A binder for this DUF4358 domain-containing protein from Eubacteriales has to cover a chemically mixed surface. Acidic and basic side chains lie among aromatic rings and small loop residues, so the problem is to bury nonpolar surface without stranding a charge. All structures and binding outcomes here are computed, not measured.

Target sequence: MTSSVKYIRRACCGALAILSLTACGKSSMSLDPAETVEQMKDKLTFTDQMTVVDMEGALRIYGVDEALVSDCAALRGSGATAENFSVWKTANEQDAEELEDQLENFLQSWIDGYSDYKPEEVPKLESAVLTQEDHYVILCVSADNEAAETYIDDLLDA

Starting minibinder, 65 residues: SDPYLEFAQELEAEMPRLRDFIEEKTAQGALTENQLETLLMRLELVADMFNRNMDAYRAKQAAAQ

Predicted structure:
Amino acid sequence: MTSSVKYIRRACCGALAILSLTACGKSSMSLDPAETVEQMKDKLTFTDQMTVVDMEGALRIYGVDEALVSDCAALRGSGATAENFSVWKTANEQDAEELEDQLENFLQSWIDGYSDYKPEEVPKLESAVLTQEDHYVILCVSADNEAAETYIDDLLDA
Amino acid sequence: SDPYLEFAQELEAEMPRLRDFIEEKTAQGALTENQLETLLMRLELVADMFNRNMDAYRAKQAAAQ
Repeated sequence: MTSSVKYIRRACCGALAILSLTACGKSSMSLDPAETVEQMKDKLTFTDQMTVVDMEGALRIYGVDEALVSDCAALRGSGATAENFSVWKTANEQDAEELEDQLENFLQSWIDGYSDYKPEEVPKLESAVLTQEDHYVILCVSADNEAAETYIDDLLDA
Repeated sequence: SDPYLEFAQELEAEMPRLRDFIEEKTAQGALTENQLETLLMRLELVADMFNRNMDAYRAKQAAAQ
């Protein structure tokens, strides 16, 4: 493979131990959940009337272990649709992994509930964006989750 | 007609459908405790949004008088 990948891979790897690139370039990403929710409210596609909720409201709606959560914010729909959006901050990556698992349980619970009640909402839940980056977790259930994934990826790469 | 009132009327129609669904599933023994809590939370959200839209409508009507 004669590609630029070969050049990059070989450029700096054989250096002395004192050149160990324990670079602080590991993500030191910092998101403010409340600010992120406000910014994303205008970018995401919702068919429902969306309401901003604070940490207490989000913990109650999503039913996650509050001991995992340092900060969070959400948009909730009316309950007549499955639409919601939330941004979560944890103390460390291990807590974010556990929180992501709990939010997967939330998604499954809502899929089960909507399947008999309003099955037309289930595709939104099945295509939901649930992602972890560092000590953050983001969940989005919108009317256009493909577009939402793009916006969320851009947010996390910033 | 008024958008707040229109949406409130849609939500008002939704609440008995969701309540009846919960009652039927509970009578059938078809819900886990977790599923029941989730459905009750949805009913609470619908009711809260209904009240918010009704409050907005009433405030708008009062300001117009």

The first substitution is F7K, in binder helix 1. Phe7 has no assignable contacts, because the starting design cannot be placed reliably on the target. The predicted effect is large and positive. A defined complex emerges, with Lys7 forming a salt bridge to target Asp48, a charge pair that plausibly fixes the helix in place. This becomes the best design so far.

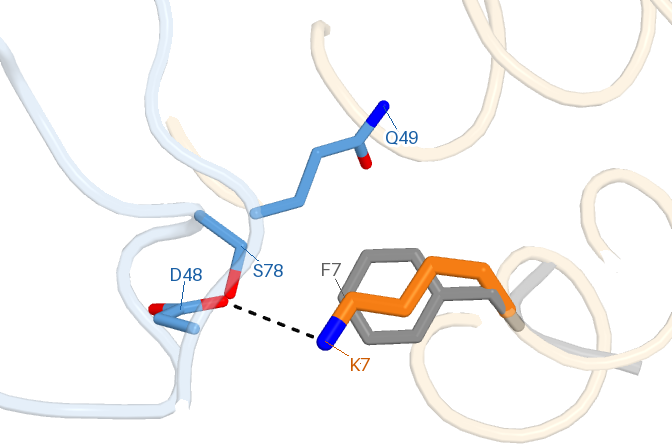
F7K beside target Asp48, Gln49 and Ser78, with the old side chain gray, the new one orange and target residues blue. The close-ups each come from a single predicted structure, whose polar contacts are dashed; only those that persist from model to model count as bonds in the text.

R17E reverses the charge of a helix 1 arginine that only grazes target Tyr117. It is predicted to weaken binding greatly, and the binder no longer has a dependable placement. So light a contact does not explain the loss, and Arg17 stays.

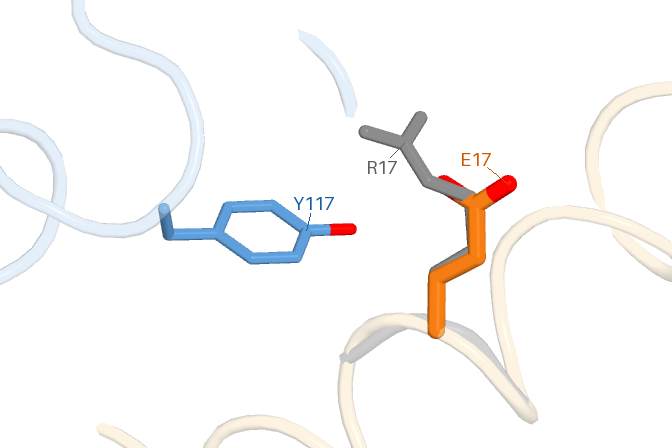
R17E overlaid on the earlier design's pose, with target Tyr117.

In helix 2, N53G replaces an asparagine that hydrogen-bonds to target Gln49. The predicted effect is strongly negative, leaving the binding mode uncertain. Glycine has no side chain to make that bond and may also loosen the helix.

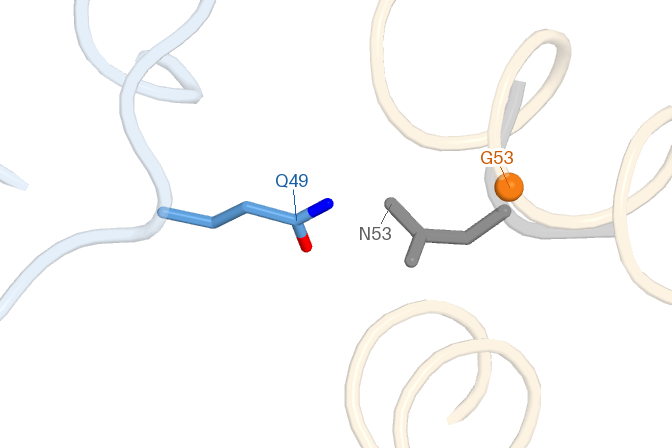
N53G with target Gln49.

K25A shortens a helix 1 lysine that lies against target Asp116 and forms a salt bridge with it. Predicted binding weakens sharply, and no trustworthy complex remains. Alanine probably lacks both the reach and the charge to hold this aspartate.

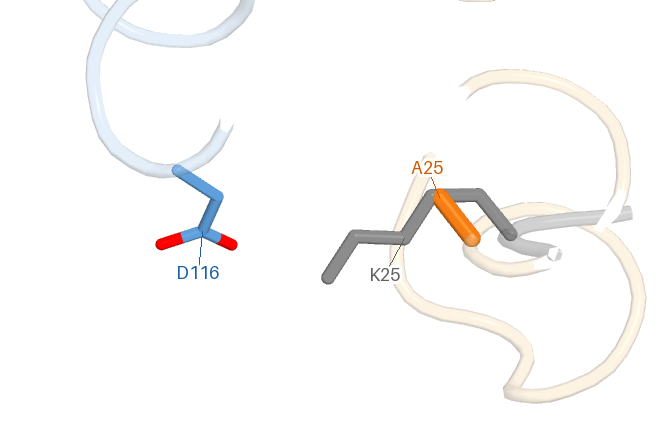
K25A overlaid on the earlier design's pose, with target Asp116.

Next is E14K, also in helix 1. Glu14 rests against target Ala80 and Tyr117, hydrogen-bonds to the tyrosine and pairs with target Lys118. The predicted effect is large and negative, and the binder's position becomes unclear. A lysine here would face a like charge, which likely adds repulsion to the loss of the salt bridge.

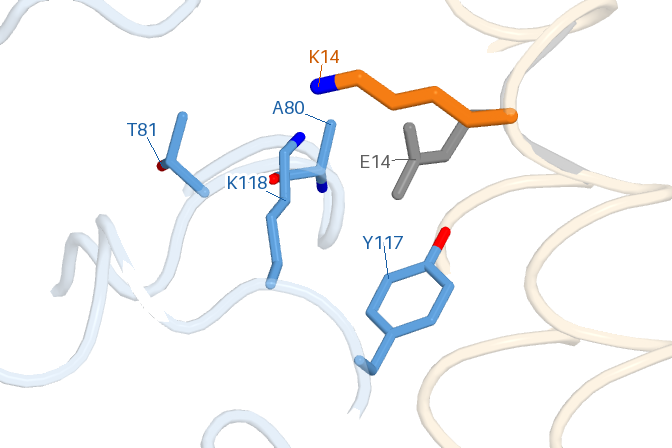
E14K overlaid on the earlier design's pose, with target Ala80, Thr81, Tyr117 and Lys118.

K7Y puts tyrosine in place of the lysine paired with target Asp48. This is predicted to weaken binding greatly. As with the original phenylalanine, no clear pose forms, suggesting that a hydroxyl on a ring cannot stand in for a charge.

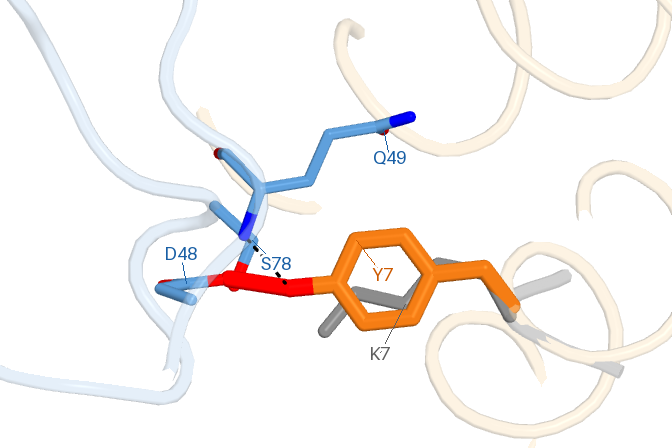
K7Y with target Asp48, Gln49 and Ser78.

L11F enlarges a helix 1 leucine that sits against target Ser78. The predicted effect is negative. Phe11 still meets Ser78, but the Lys7 salt bridge to target Asp48 goes, as do Glu14's packing against target Tyr117 and binder Arg42's hydrogen bond to the backbone of target Gly113. The bulkier ring may nudge the binder out of register, so leucine is kept.

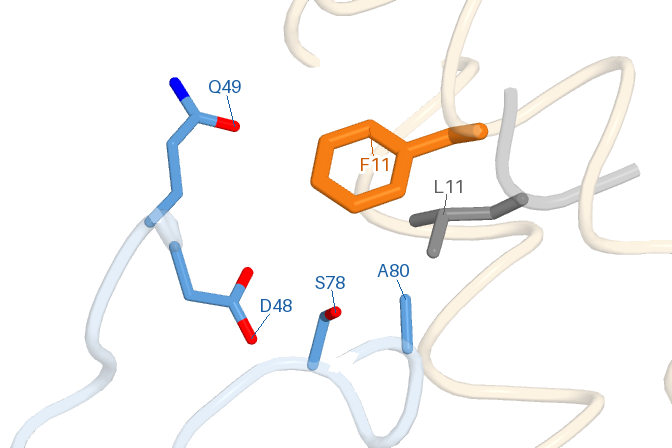
L11F with target Asp48, Gln49, Ser78 and Ala80.

K7I swaps the lysine partner of target Asp48 for a branched hydrocarbon. Binding is predicted to be much weaker, with no settled arrangement of the two chains. Isoleucine presumably offers the carboxylate nothing to pair with.

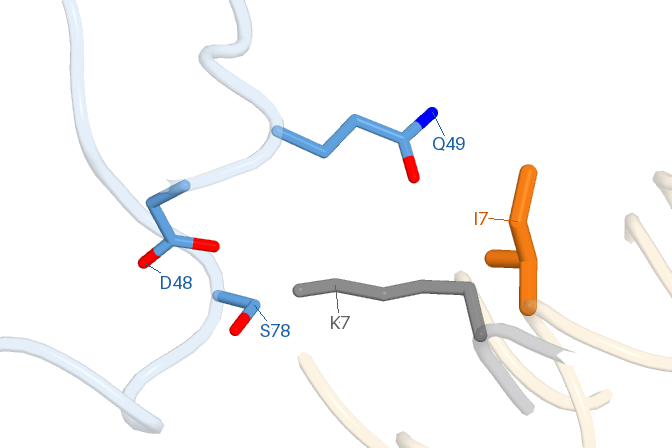
K7I with target Asp48, Gln49 and Ser78.

E14Q makes an amide of the glutamate that contacts target Ala80, Tyr117 and Lys118. The predicted effect is strongly negative, and the complex is no longer well defined. Glutamine keeps the size and can still hydrogen-bond, so the missing negative charge is the likely cause.

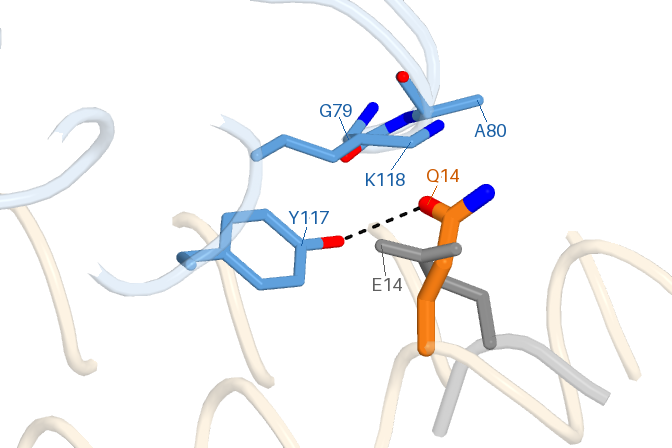
E14Q with target Gly79, Ala80, Tyr117 and Lys118.

In helix 2, M41Q replaces a methionine lying against target Arg60. It is predicted to weaken binding. Gln41 only brushes Arg60, binder Glu44 loses its salt bridge to that arginine, and Arg42 loses its hydrogen bond to target Gly113. Binder Leu45 shifts from target Ile61 to Ser78. Methionine, which stays, probably fits the arginine's hydrocarbon stem better than an amide does.

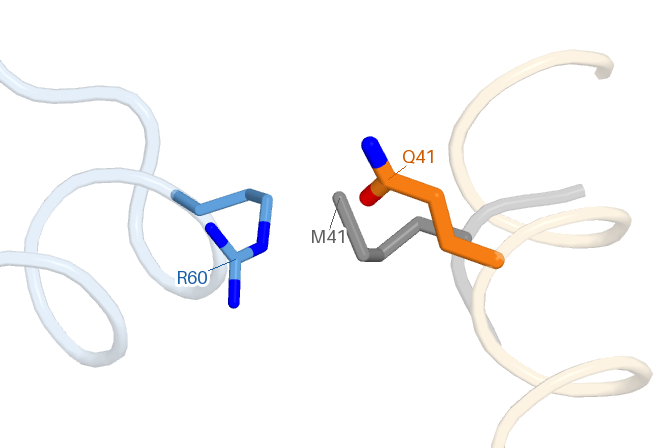
M41Q with target Arg60.

K7E reverses the charge that pairs with target Asp48. Predicted binding weakens steeply, and the binder finds no convincing position. The two carboxylates would be expected to repel each other.

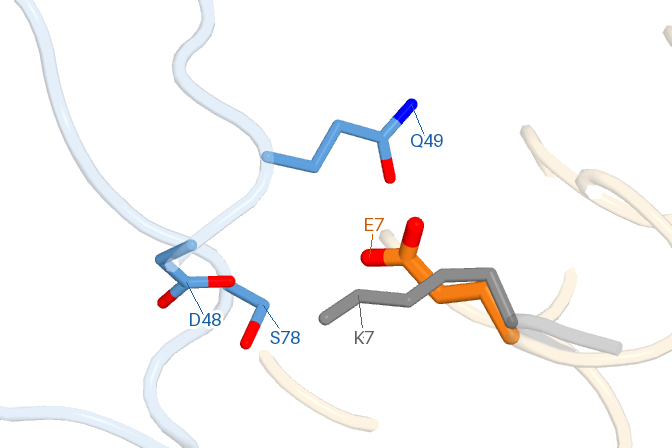
K7E overlaid on the earlier design's pose, with target Asp48, Gln49 and Ser78.

K7R exchanges the same salt-bridging lysine for arginine. Predicted binding is essentially unchanged. Arg7 keeps the bridge to target Asp48 and adds a hydrogen bond to target Ser78. Binder Met49 gains contact with target Thr51, while Leu11 leaves Ser78 and the Arg42 bond to Gly113 disappears. A positive charge appears to be what position 7 needs, and with no clear gain, lysine is retained.

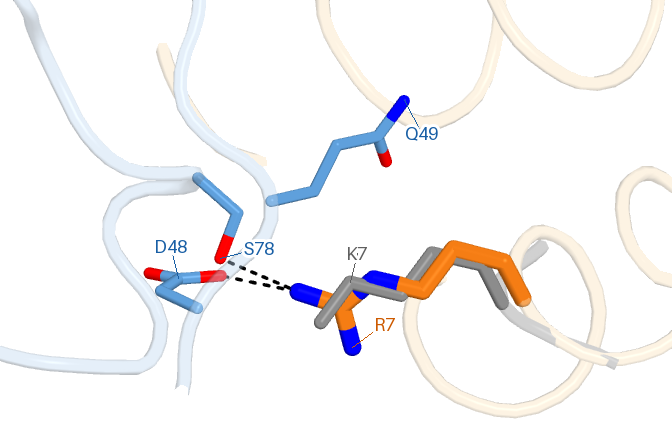
K7R with target Asp48, Gln49 and Ser78.

L18I changes the branching of a helix 1 leucine that leans on target Tyr117. The predicted effect is about neutral. Ile18 covers the same ring. Binder Met41 and Met49 pick up target Ile61 and Thr51, respectively, while Leu11 and Glu14 lose their packing against Ser78 and Tyr117. Either aliphatic shape seems adequate, and Leu18 stays.

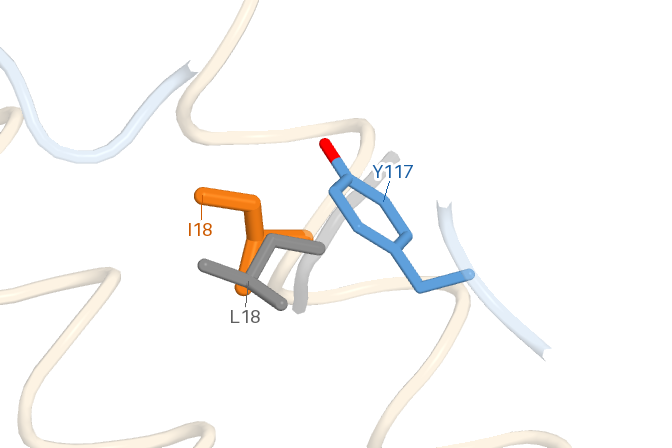
L18I with target Tyr117.

N34E alters a helix 2 asparagine that has no lasting contact with the target. It is predicted to strengthen binding. Glu34 makes no persistent contact either, so the contacts do not explain the gain, though an effect on the helix or on overall charge is possible. This variant, carrying F7K and N34E, is now the best design so far.

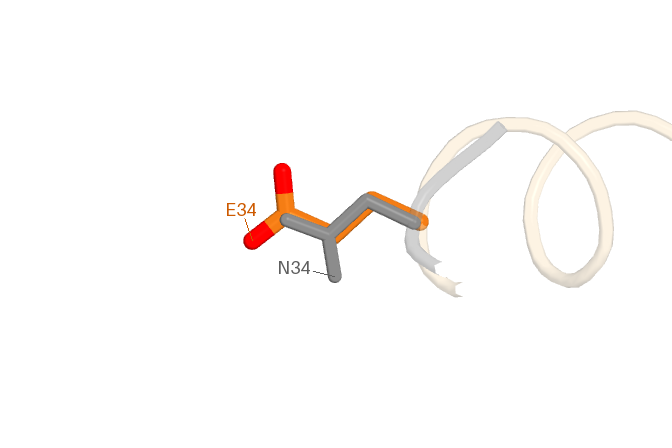
N34E, with no target residue close enough to be drawn.

E14L places a hydrophobic residue where glutamate engages target Ala80, Tyr117 and Lys118. The predicted effect is large and negative, with no reliable docked arrangement. Like lysine and glutamine, leucine lacks the carboxylate that this position seems to require.

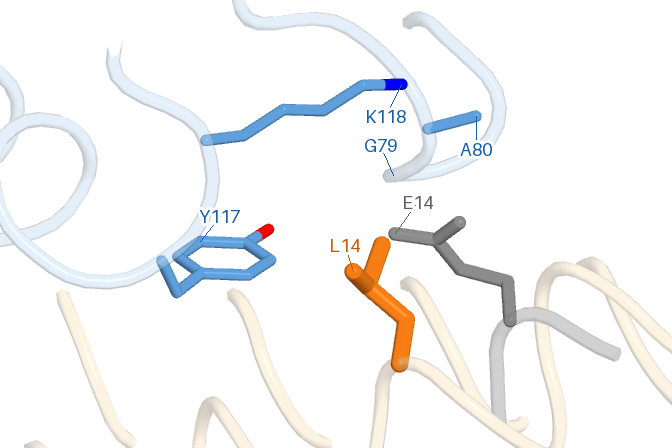
E14L with target Gly79, Ala80, Tyr117 and Lys118.

R42I replaces a helix 2 arginine that lies against target Gly79 and Tyr114. It is predicted to strengthen binding greatly. Ile42 keeps both contacts, and binder Lys7, Thr38 and Met49 newly pack against target Gln49, Trp110 and Thr51, respectively. A compact nonpolar side chain probably covers the glycine and the ring without the cost of burying a charge, letting the binder settle closer. The substitution is kept.

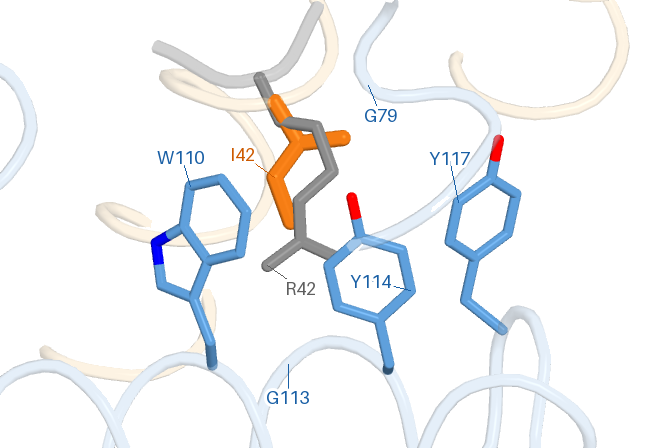
R42I with target Gly79, Trp110, Gly113, Tyr114 and Tyr117.

The overall best design combines F7K, N34E and R42I. It has a confidently modelled interface and is predicted to bind far more strongly than the start.

Final sequence: SDPYLEKAQELEAEMPRLRDFIEEKTAQGALTEEQLETLLMILELVADMFNRNMDAYRAKQAAAQ

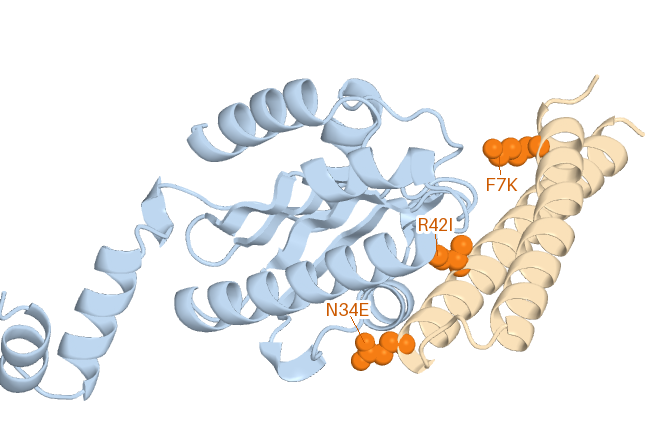
The final complex, with the target pale blue, the binder pale orange and side chains that differ from the start as orange spheres.

For this target, the predictions favor matched charges along binder helix 1: lysine or arginine at 7 for target Asp48, glutamate at 14 for target Tyr117 and Lys118, and lysine at 25 for target Asp116. Among these sit aliphatic residues, leucine at 11 against target Ser78 and leucine or isoleucine at 18 against Tyr117.

On helix 2, they favor nonpolar packing, with Met41 against target Arg60 and Ile61, and Ile42 against target Gly79 and Tyr114, along with Asn53 to hydrogen-bond to target Gln49. Binder Phe21, Leu39, Leu45 and Met49 extend the packing, and binder Glu44 and Asp48 pair with target Arg60 and Arg76, although none of these is tested by substitution. Arg17 and Glu34 are preferred for reasons the contacts leave open.

The predictions argue against removing or reversing the charge at binder positions 7 and 14, and against alanine at 25, glutamate at 17, phenylalanine at 11, glutamine at 41 and glycine at 53.